Student: The target is a 4'-phosphopantetheinyl transferase family protein from Streptococcus intermedius: MKIYYLDLGQIPISNDSRVSVYLSDDRKKIQSNYCFLSDIRRSIYSEILMKYCIKKSTDITEPIVIFRDLNNKPFVKYPNIYFNVSHSNNIVVCAIDNGQVGVDIEFHDPLLKDDLEKNSLIFSLSEKLYLNKYNCINTFYNLWCLKESFLKFTGEGIVGNNLSENEFLAKYNFNEYFFKYYDNKKIVSEIVPFLTDYSLAITHTTIEKIELVFVDYLELQAYF

The starting design is a 64-residue minibinder: MIEKIVKLLIKFYKVNGGNLEIMKKRVKKTVEFMEKLGIDPDKLDDEKLVKLVKFYYDKLFYRW

In silico complex, binder last:
Amino acid sequence: MKIYYLDLGQIPISNDSRVSVYLSDDRKKIQSNYCFLSDIRRSIYSEILMKYCIKKSTDITEPIVIFRDLNNKPFVKYPNIYFNVSHSNNIVVCAIDNGQVGVDIEFHDPLLKDDLEKNSLIFSLSEKLYLNKYNCINTFYNLWCLKESFLKFTGEGIVGNNLSENEFLAKYNFNEYFFKYYDNKKIVSEIVPFLTDYSLAITHTTIEKIELVFVDYLELQAYF
Amino acid sequence: MIEKIVKLLIKFYKVNGGNLEIMKKRVKKTVEFMEKLGIDPDKLDDEKLVKLVKFYYDKLFYRW
């Protein structure tokens, strides 16, 4: 499995208009309703990074065609190509694998921690006790990321789901792996070591080596 | 409350002009979701309120 990432803080604003010509009509329609300039920028580079990752993983020379499900989750119809995207602050990530994958990245904002961790619909009693015992911002955002990566794996949103029922207290925590059964399939959720002040988590169907790949925006210019 | 939150969002973030009605509708949905989680917006100071609303707003509308 590979997790590609961009740092938007290292990309000059002049690059945004240049790469926007490569956006699909669907992406342009989706982002036409966006209210914040930073979210528009993350939207641009989410699609650009998706297409970059798929091109790197396939022999396809034609333009990449991205489809969307009823929840607007992007997917492709190429065999054995699964991906998922996430963004937070200046970071955009795309995980790509030969099996189903969910990825989540969270920037550590200390102002939000106390209000987010008290939520009994998000965290079980056991998880709240764990967060109280290990009262640090990294532990909180790691647990949040694990929950979000699972929802992204299933394609579900946080609306209509009781996240407290999806516990991430380890029974089988070897090297910080968390596994459970979903639809009679064994899945793995794990924390990936990443940049300072970020948590990165993935949920996937296999225990495989994860490779983090920084994408310099100049490498994007070779393709876009 | 919704009008207050929208003014705070415009103050704290750079907005894309012309989408104010969309923002109001999405803020209303975001506050409704936060209230279902047991969060009372009236008990938060302005900085925490706007950041917490933006956090859940992004989770509801900008997942991909």

Where do they meet?

Tutor: The binder's first two helices and the loop between them gather around target C35 and F36. Its third helix runs from target L111, L112 and L116 toward W144, passing several acidic side chains, and its tail reaches target R27 and K152. Every structure and outcome here is computed, with nothing measured in a lab.

Student: Binder R26, in helix 2, hydrogen-bonds to the backbone of target N33. Does R26→D affect predicted binding?

Tutor: It seems to: predicted binding improves, making this mutant the current lead. D26 has no lasting target contact. Binder N19 now rests against target N33, while binder N16 loses some contacts. These shifts don't clearly explain the gain.

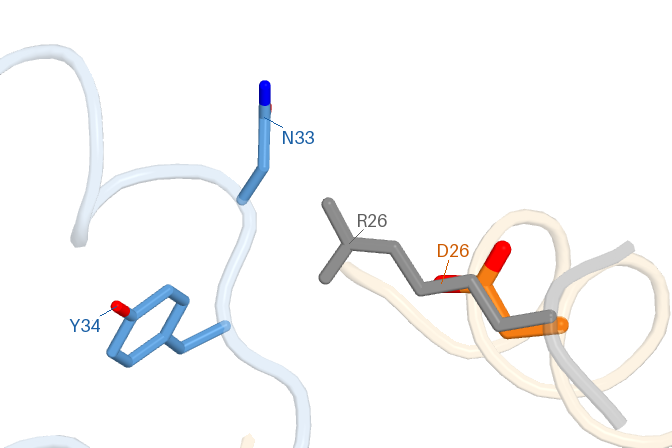
R26→D near target N33 and Y34, with the old side chain gray, the new one orange and target residues blue. Each close-up shows one of several predicted models, with close polar atoms joined by dashes; only those that persist from model to model count as bonds in the text.

Student: Binder I2, in helix 1, has no steady contact, while the terminal W64 lies against target N72, K73, P74 and K152. Does I2→V/W64→E gain or lose modelled affinity?

Tutor: It gains modelled affinity, and both substitutions join the current lead. V2 stays off the interface, while E64 forms a salt bridge with target R27 and touches V85. That charge pairing is the likelier cause, though neither substitution is tested alone.

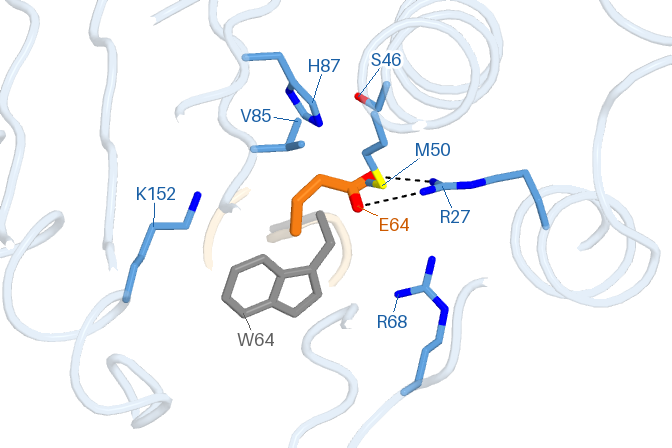
W64→E among target R27, R68, V85 and K152.

Student: In helix 3, Y56 touches target L116 and hydrogen-bonds to N119, and Y57 leans on target F36. True or false: Y56→Q/Y57→E strengthens predicted binding.

Tutor: False; predicted binding gets weaker. Q56 only grazes target L116, and E57 leaves target F36. Replacing rings with polar side chains probably leaves those hydrophobic surfaces less well covered.

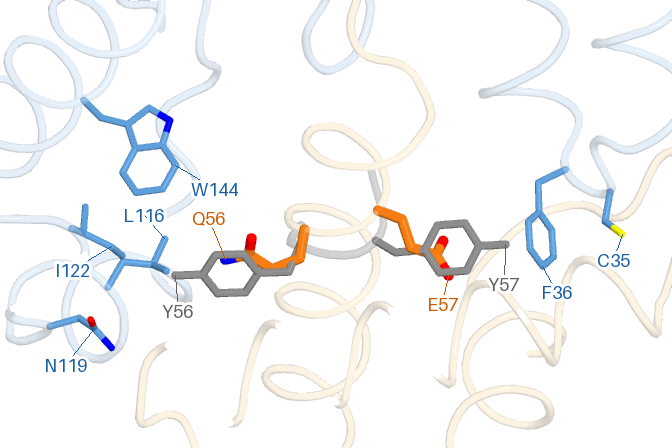
Y56→Q/Y57→E with target F36, L116, N119 and W144.

Student: I22, in helix 2, sits against target N33 and C35, and binder E64 pairs with target R27. Is I22→R/E64→W computed to bind more tightly or more loosely than the current lead?

Tutor: More loosely, by the prediction. R22 adds a hydrogen bond to target N33, and W64 returns to the patch around target P74. Losing the salt bridge may be the cost, but the arginine could contribute.

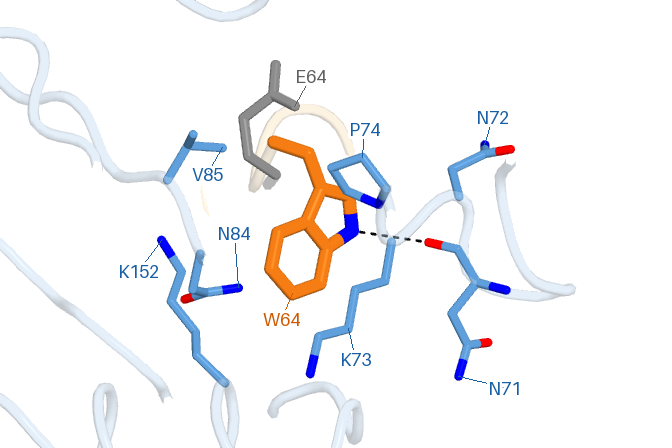
E64→W beside target N72, K73, P74 and K152.

Student: M23, in helix 2, covers target C35 and F36. Is M23→S/E64→T, which also replaces the partner of target R27, a worse binder in the model?

Tutor: Yes, it is predicted to be far worse. S23 makes no steady contact, and T64 settles against target S46 and H87 without a salt bridge. Binder N19 also loses its hydrogen bonds to the target backbone. Lost packing and lost charge pairing could both matter.

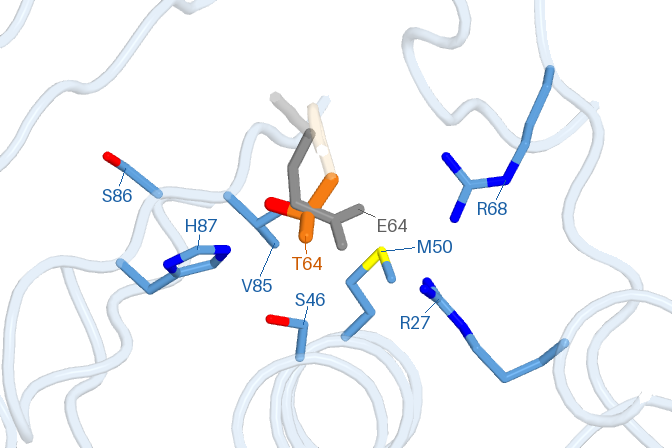
E64→T with target R27, S46 and H87.

Student: Binder loop residue N16 touches target C35 and bonds to it backbone to backbone, while tail residue R63 pairs with target E148. If built, would N16→M/R63→D be expected to beat the current lead?

Tutor: Probably not; it is predicted to fall far short. M16 keeps the backbone bond but shifts to target L37, and binder N19 loses its hold on target S32, Y34 and C35. D63 pairs with target K152 yet sits near the negative E148. Repulsion and a disturbed loop are both plausible causes.

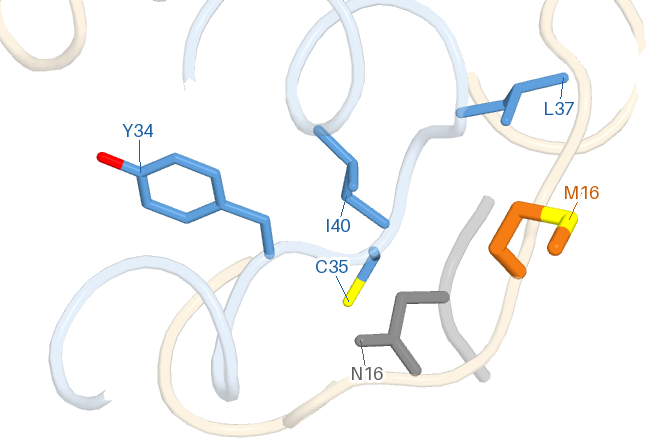
N16→M near target Y34, C35, L37 and I40.

Student: L9, in helix 1, touches target F36. Tell me whether L9→Q affects modelled binding.

Tutor: It seems to: modelled binding weakens. Q9 still reaches target F36, so the difference probably lies in the kind of contact, an amide suiting a phenyl ring less well than leucine does.

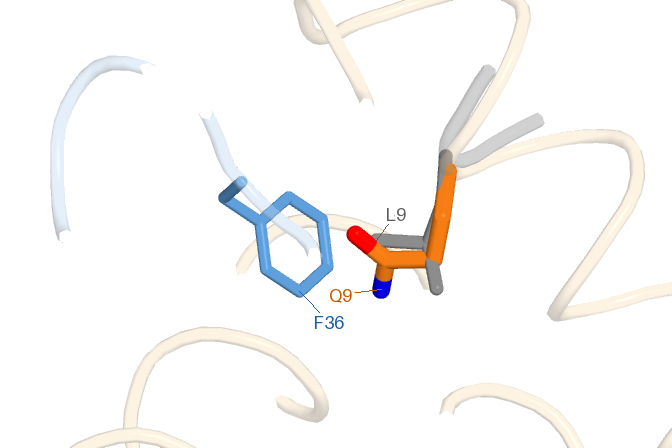
L9→Q beside target F36.

Student: K29, in helix 2, has no steady target contact. Does K29→I lose or gain predicted affinity?

Tutor: It loses predicted affinity. I29 doesn't engage the target either, so the contacts offer no explanation.

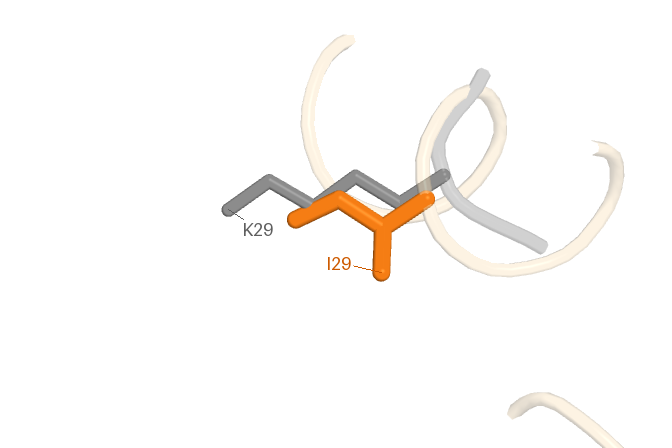
K29→I, with no target residue close enough to draw.

Student: Binder loop residue K14 touches target L37 and shares a backbone hydrogen bond with it. Tail residue Y62 lies against target Y34 and D39 and hydrogen-bonds to the backbone of C35. True or false: K14→Y/Y62→F strengthens computed binding.

Tutor: False; computed binding gets much weaker. Y14 keeps the backbone bond but loses the packing. F62 keeps its ring contacts but has no hydroxyl to offer target C35. That hydroxyl may be an important anchor, although the paired substitution prevents a firm conclusion.

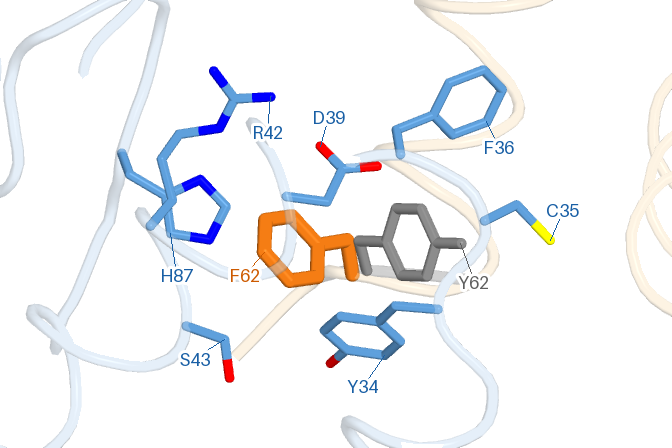
Y62→F among target Y34, C35, D39 and H87.

Student: In helix 3, Y57 touches target F36, and D58 sits near target D39. Is Y57→F/D58→K a tighter or looser binder in the model?

Tutor: Tighter in the model, and it becomes the current lead. F57 still meets target F36, while K58 hydrogen-bonds to both the side chain and backbone of target H87. Binder F33 also gains contact with target L121. Trading repulsion between aspartates for hydrogen bonds probably helps, though the lysine's share isn't isolated.

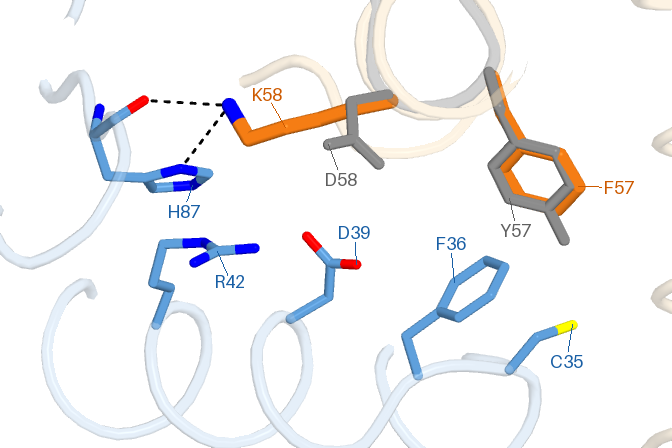
Y57→F/D58→K with target F36, D39, R42 and H87.

Student: Binder K14 still holds target L37, and binder Y62 now contacts target Y34, C35, F36 and D39. Is K14→G/Y62→E predicted to bind worse than the current lead?

Tutor: Yes, much worse in the prediction. G14 retains only the backbone bond. E62 gives up the tyrosine's packing and hydrogen bond and puts a negative charge beside target D39, which probably adds repulsion to the losses.

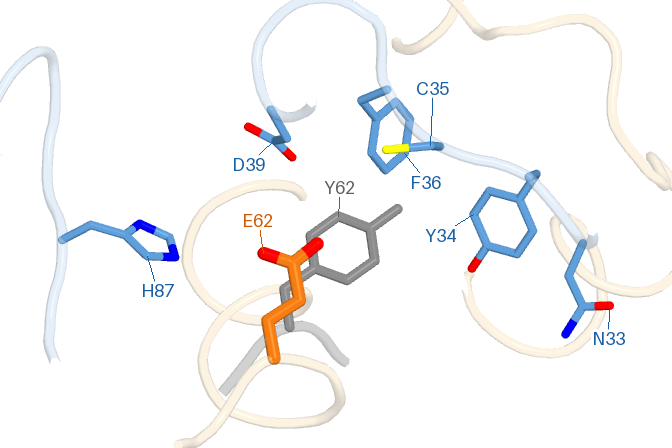
Y62→E near target Y34, C35, F36 and D39.

Student: E47, early in helix 3, rests on target L111. Would an E47→R mutant be expected to beat the current lead?

Tutor: Probably not; its predicted binding falls far short. R47 has no steady contact, and binder F33 loses target L121. An extra positive charge near binder K48 and K51 might unsettle the helix, but the contacts hardly explain so large a drop.

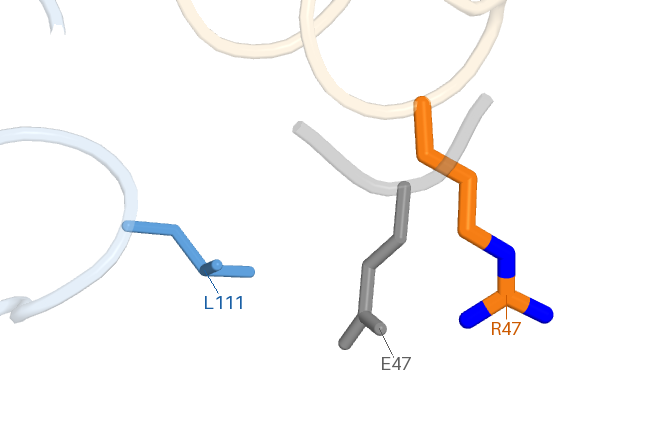
E47→R beside target L111.

Student: Binder I22 touches target N33 and C35, and binder F57 touches target F36. Does I22→V/F57→M affect computed binding?

Tutor: It seems to: computed binding weakens. The shorter V22 only brushes its partners, while M57 reaches both target C35 and F36. Thinner packing at 22, or a flexible chain replacing the ring at 57, could be responsible.

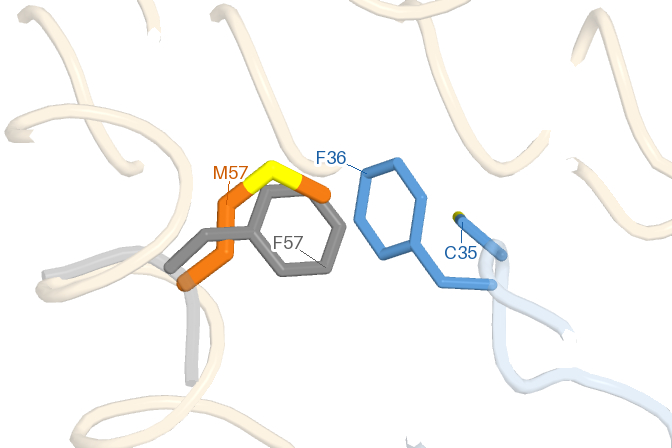
F57→M with target C35 and F36.

Student: Binder E47 meets target L111. Further along helix 3, K54 touches target F36 and pairs with D39, close to R42. Does E47→W/K54→W gain or lose modelled affinity?

Tutor: It loses a great deal of modelled affinity. The binder can't be placed reliably, so new contacts are unknown. Removing the salt bridge and introducing bulky rings may both disrupt the fit.

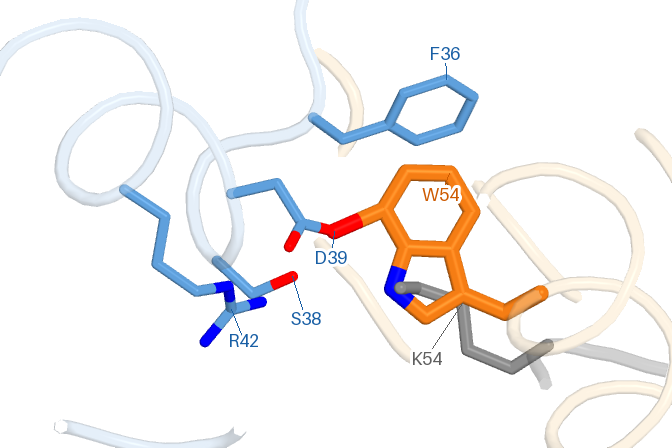
K54→W with target F36, S38, D39 and R42.

Student: Also in helix 3, K48 forms a salt bridge with target D115, and K59 with target E106 and E148. True or false: K48→N/K59→Q strengthens predicted binding.

Tutor: False; predicted binding drops sharply. N48 just skims target L111, and Q59 lies against target W144 and I158. Binder Y56 and K58 lose hydrogen bonding too. Neutral amides apparently can't replace positive charges along this acidic surface.

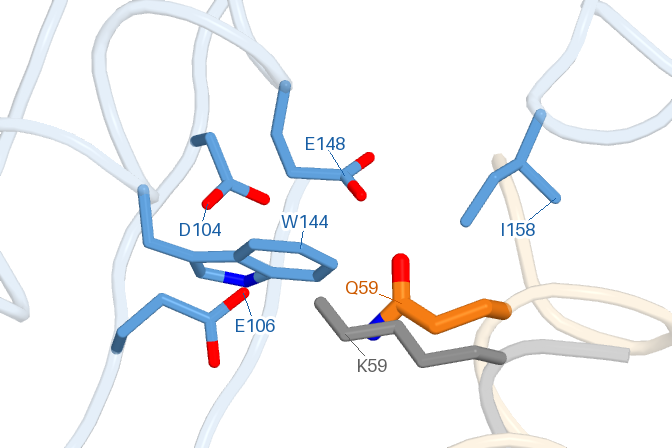
K59→Q among target E106, W144, E148 and I158.

Student: In the tail, Y62 nestles against target Y34, F36 and D39, and E64 now pairs with target R27 and R68. Is Y62→E/E64→G modelled as tighter or looser?

Tutor: It is modelled as far looser. E62 moves to target S86, H87 and K152, close to the negative D104, and G64 scarcely touches anything. The new polar contacts seem a poor exchange for the aromatic anchor and the terminal salt bridges.

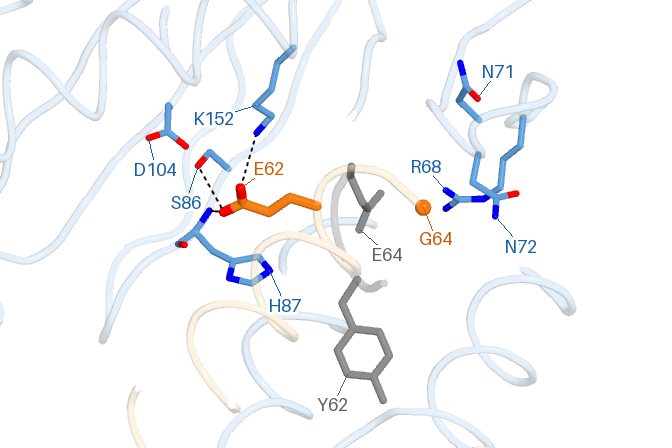
Y62→E/E64→G, with the old binder laid onto the new pose, near target R68, S86, H87, D104 and K152.

Student: In helix 3, F55 sits against target L112, L116 and W144, and F57 against target F36. Is F55→R/F57→W expected to bind worse than the current lead?

Tutor: Yes, it is expected to be far worse, and no trustworthy binding arrangement emerges. Arginine probably suits that hydrophobic patch poorly, though the larger ring at 57 may also interfere.

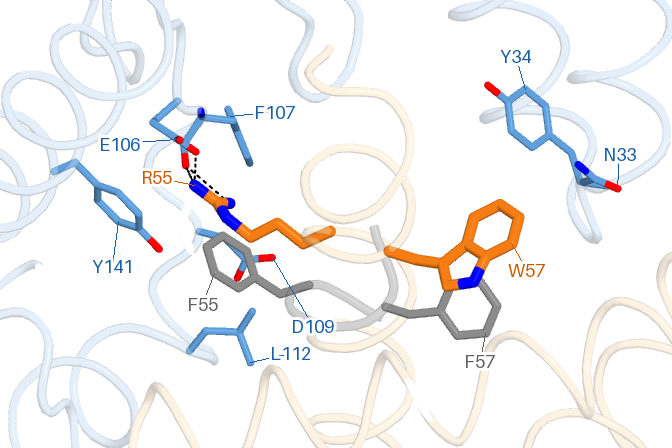
F55→R/F57→W with target Y34, E106, D109 and L112.

Student: Which design comes out best overall?

Tutor: The one carrying I2→V/R26→D/Y57→F/D58→K/W64→E. It has a confidently modelled interface and is predicted to bind far better than the start: MVEKIVKLLIKFYKVNGGNLEIMKKDVKKTVEFMEKLGIDPDKLDDEKLVKLVKFYFKKLFYRE

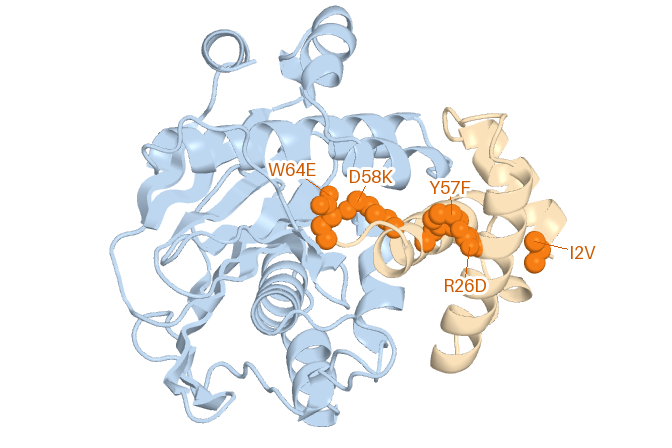
The whole final complex, with the target pale blue, the binder pale orange and side chains that differ from the start as orange spheres.

Student: What does this target want from a binder?

Tutor: The predictions favor hydrophobic cover for two patches. Binder L9, I22, M23 and F57 surround target C35 and F36, while binder L52, F55 and Y56 cover the region of target L112, L116 and W144. Tyrosine at binder position 62 supplies both a ring and a hydrogen bond to the target backbone, which binder K14, N16 and N19 also grip.

They also favor matched charges: binder lysines at 48, 54 and 59 facing target D115, D39 and the E106 and E148 pair, arginine at 63 facing target E148, and glutamate at 64 facing target R27 and R68. Lysine at 58 suits target H87. Most of these preferences come from paired substitutions, so individual contributions remain uncertain. Single substitutions support binder L9, D26, K29 and E47, even though D26 and K29 make no steady contact.

The predictions argue against polar or smaller side chains on the hydrophobic patches, acids beside target D39 or E148, stripping the charge from salt-bridging residues, and placing tryptophans together at binder positions 47 and 54.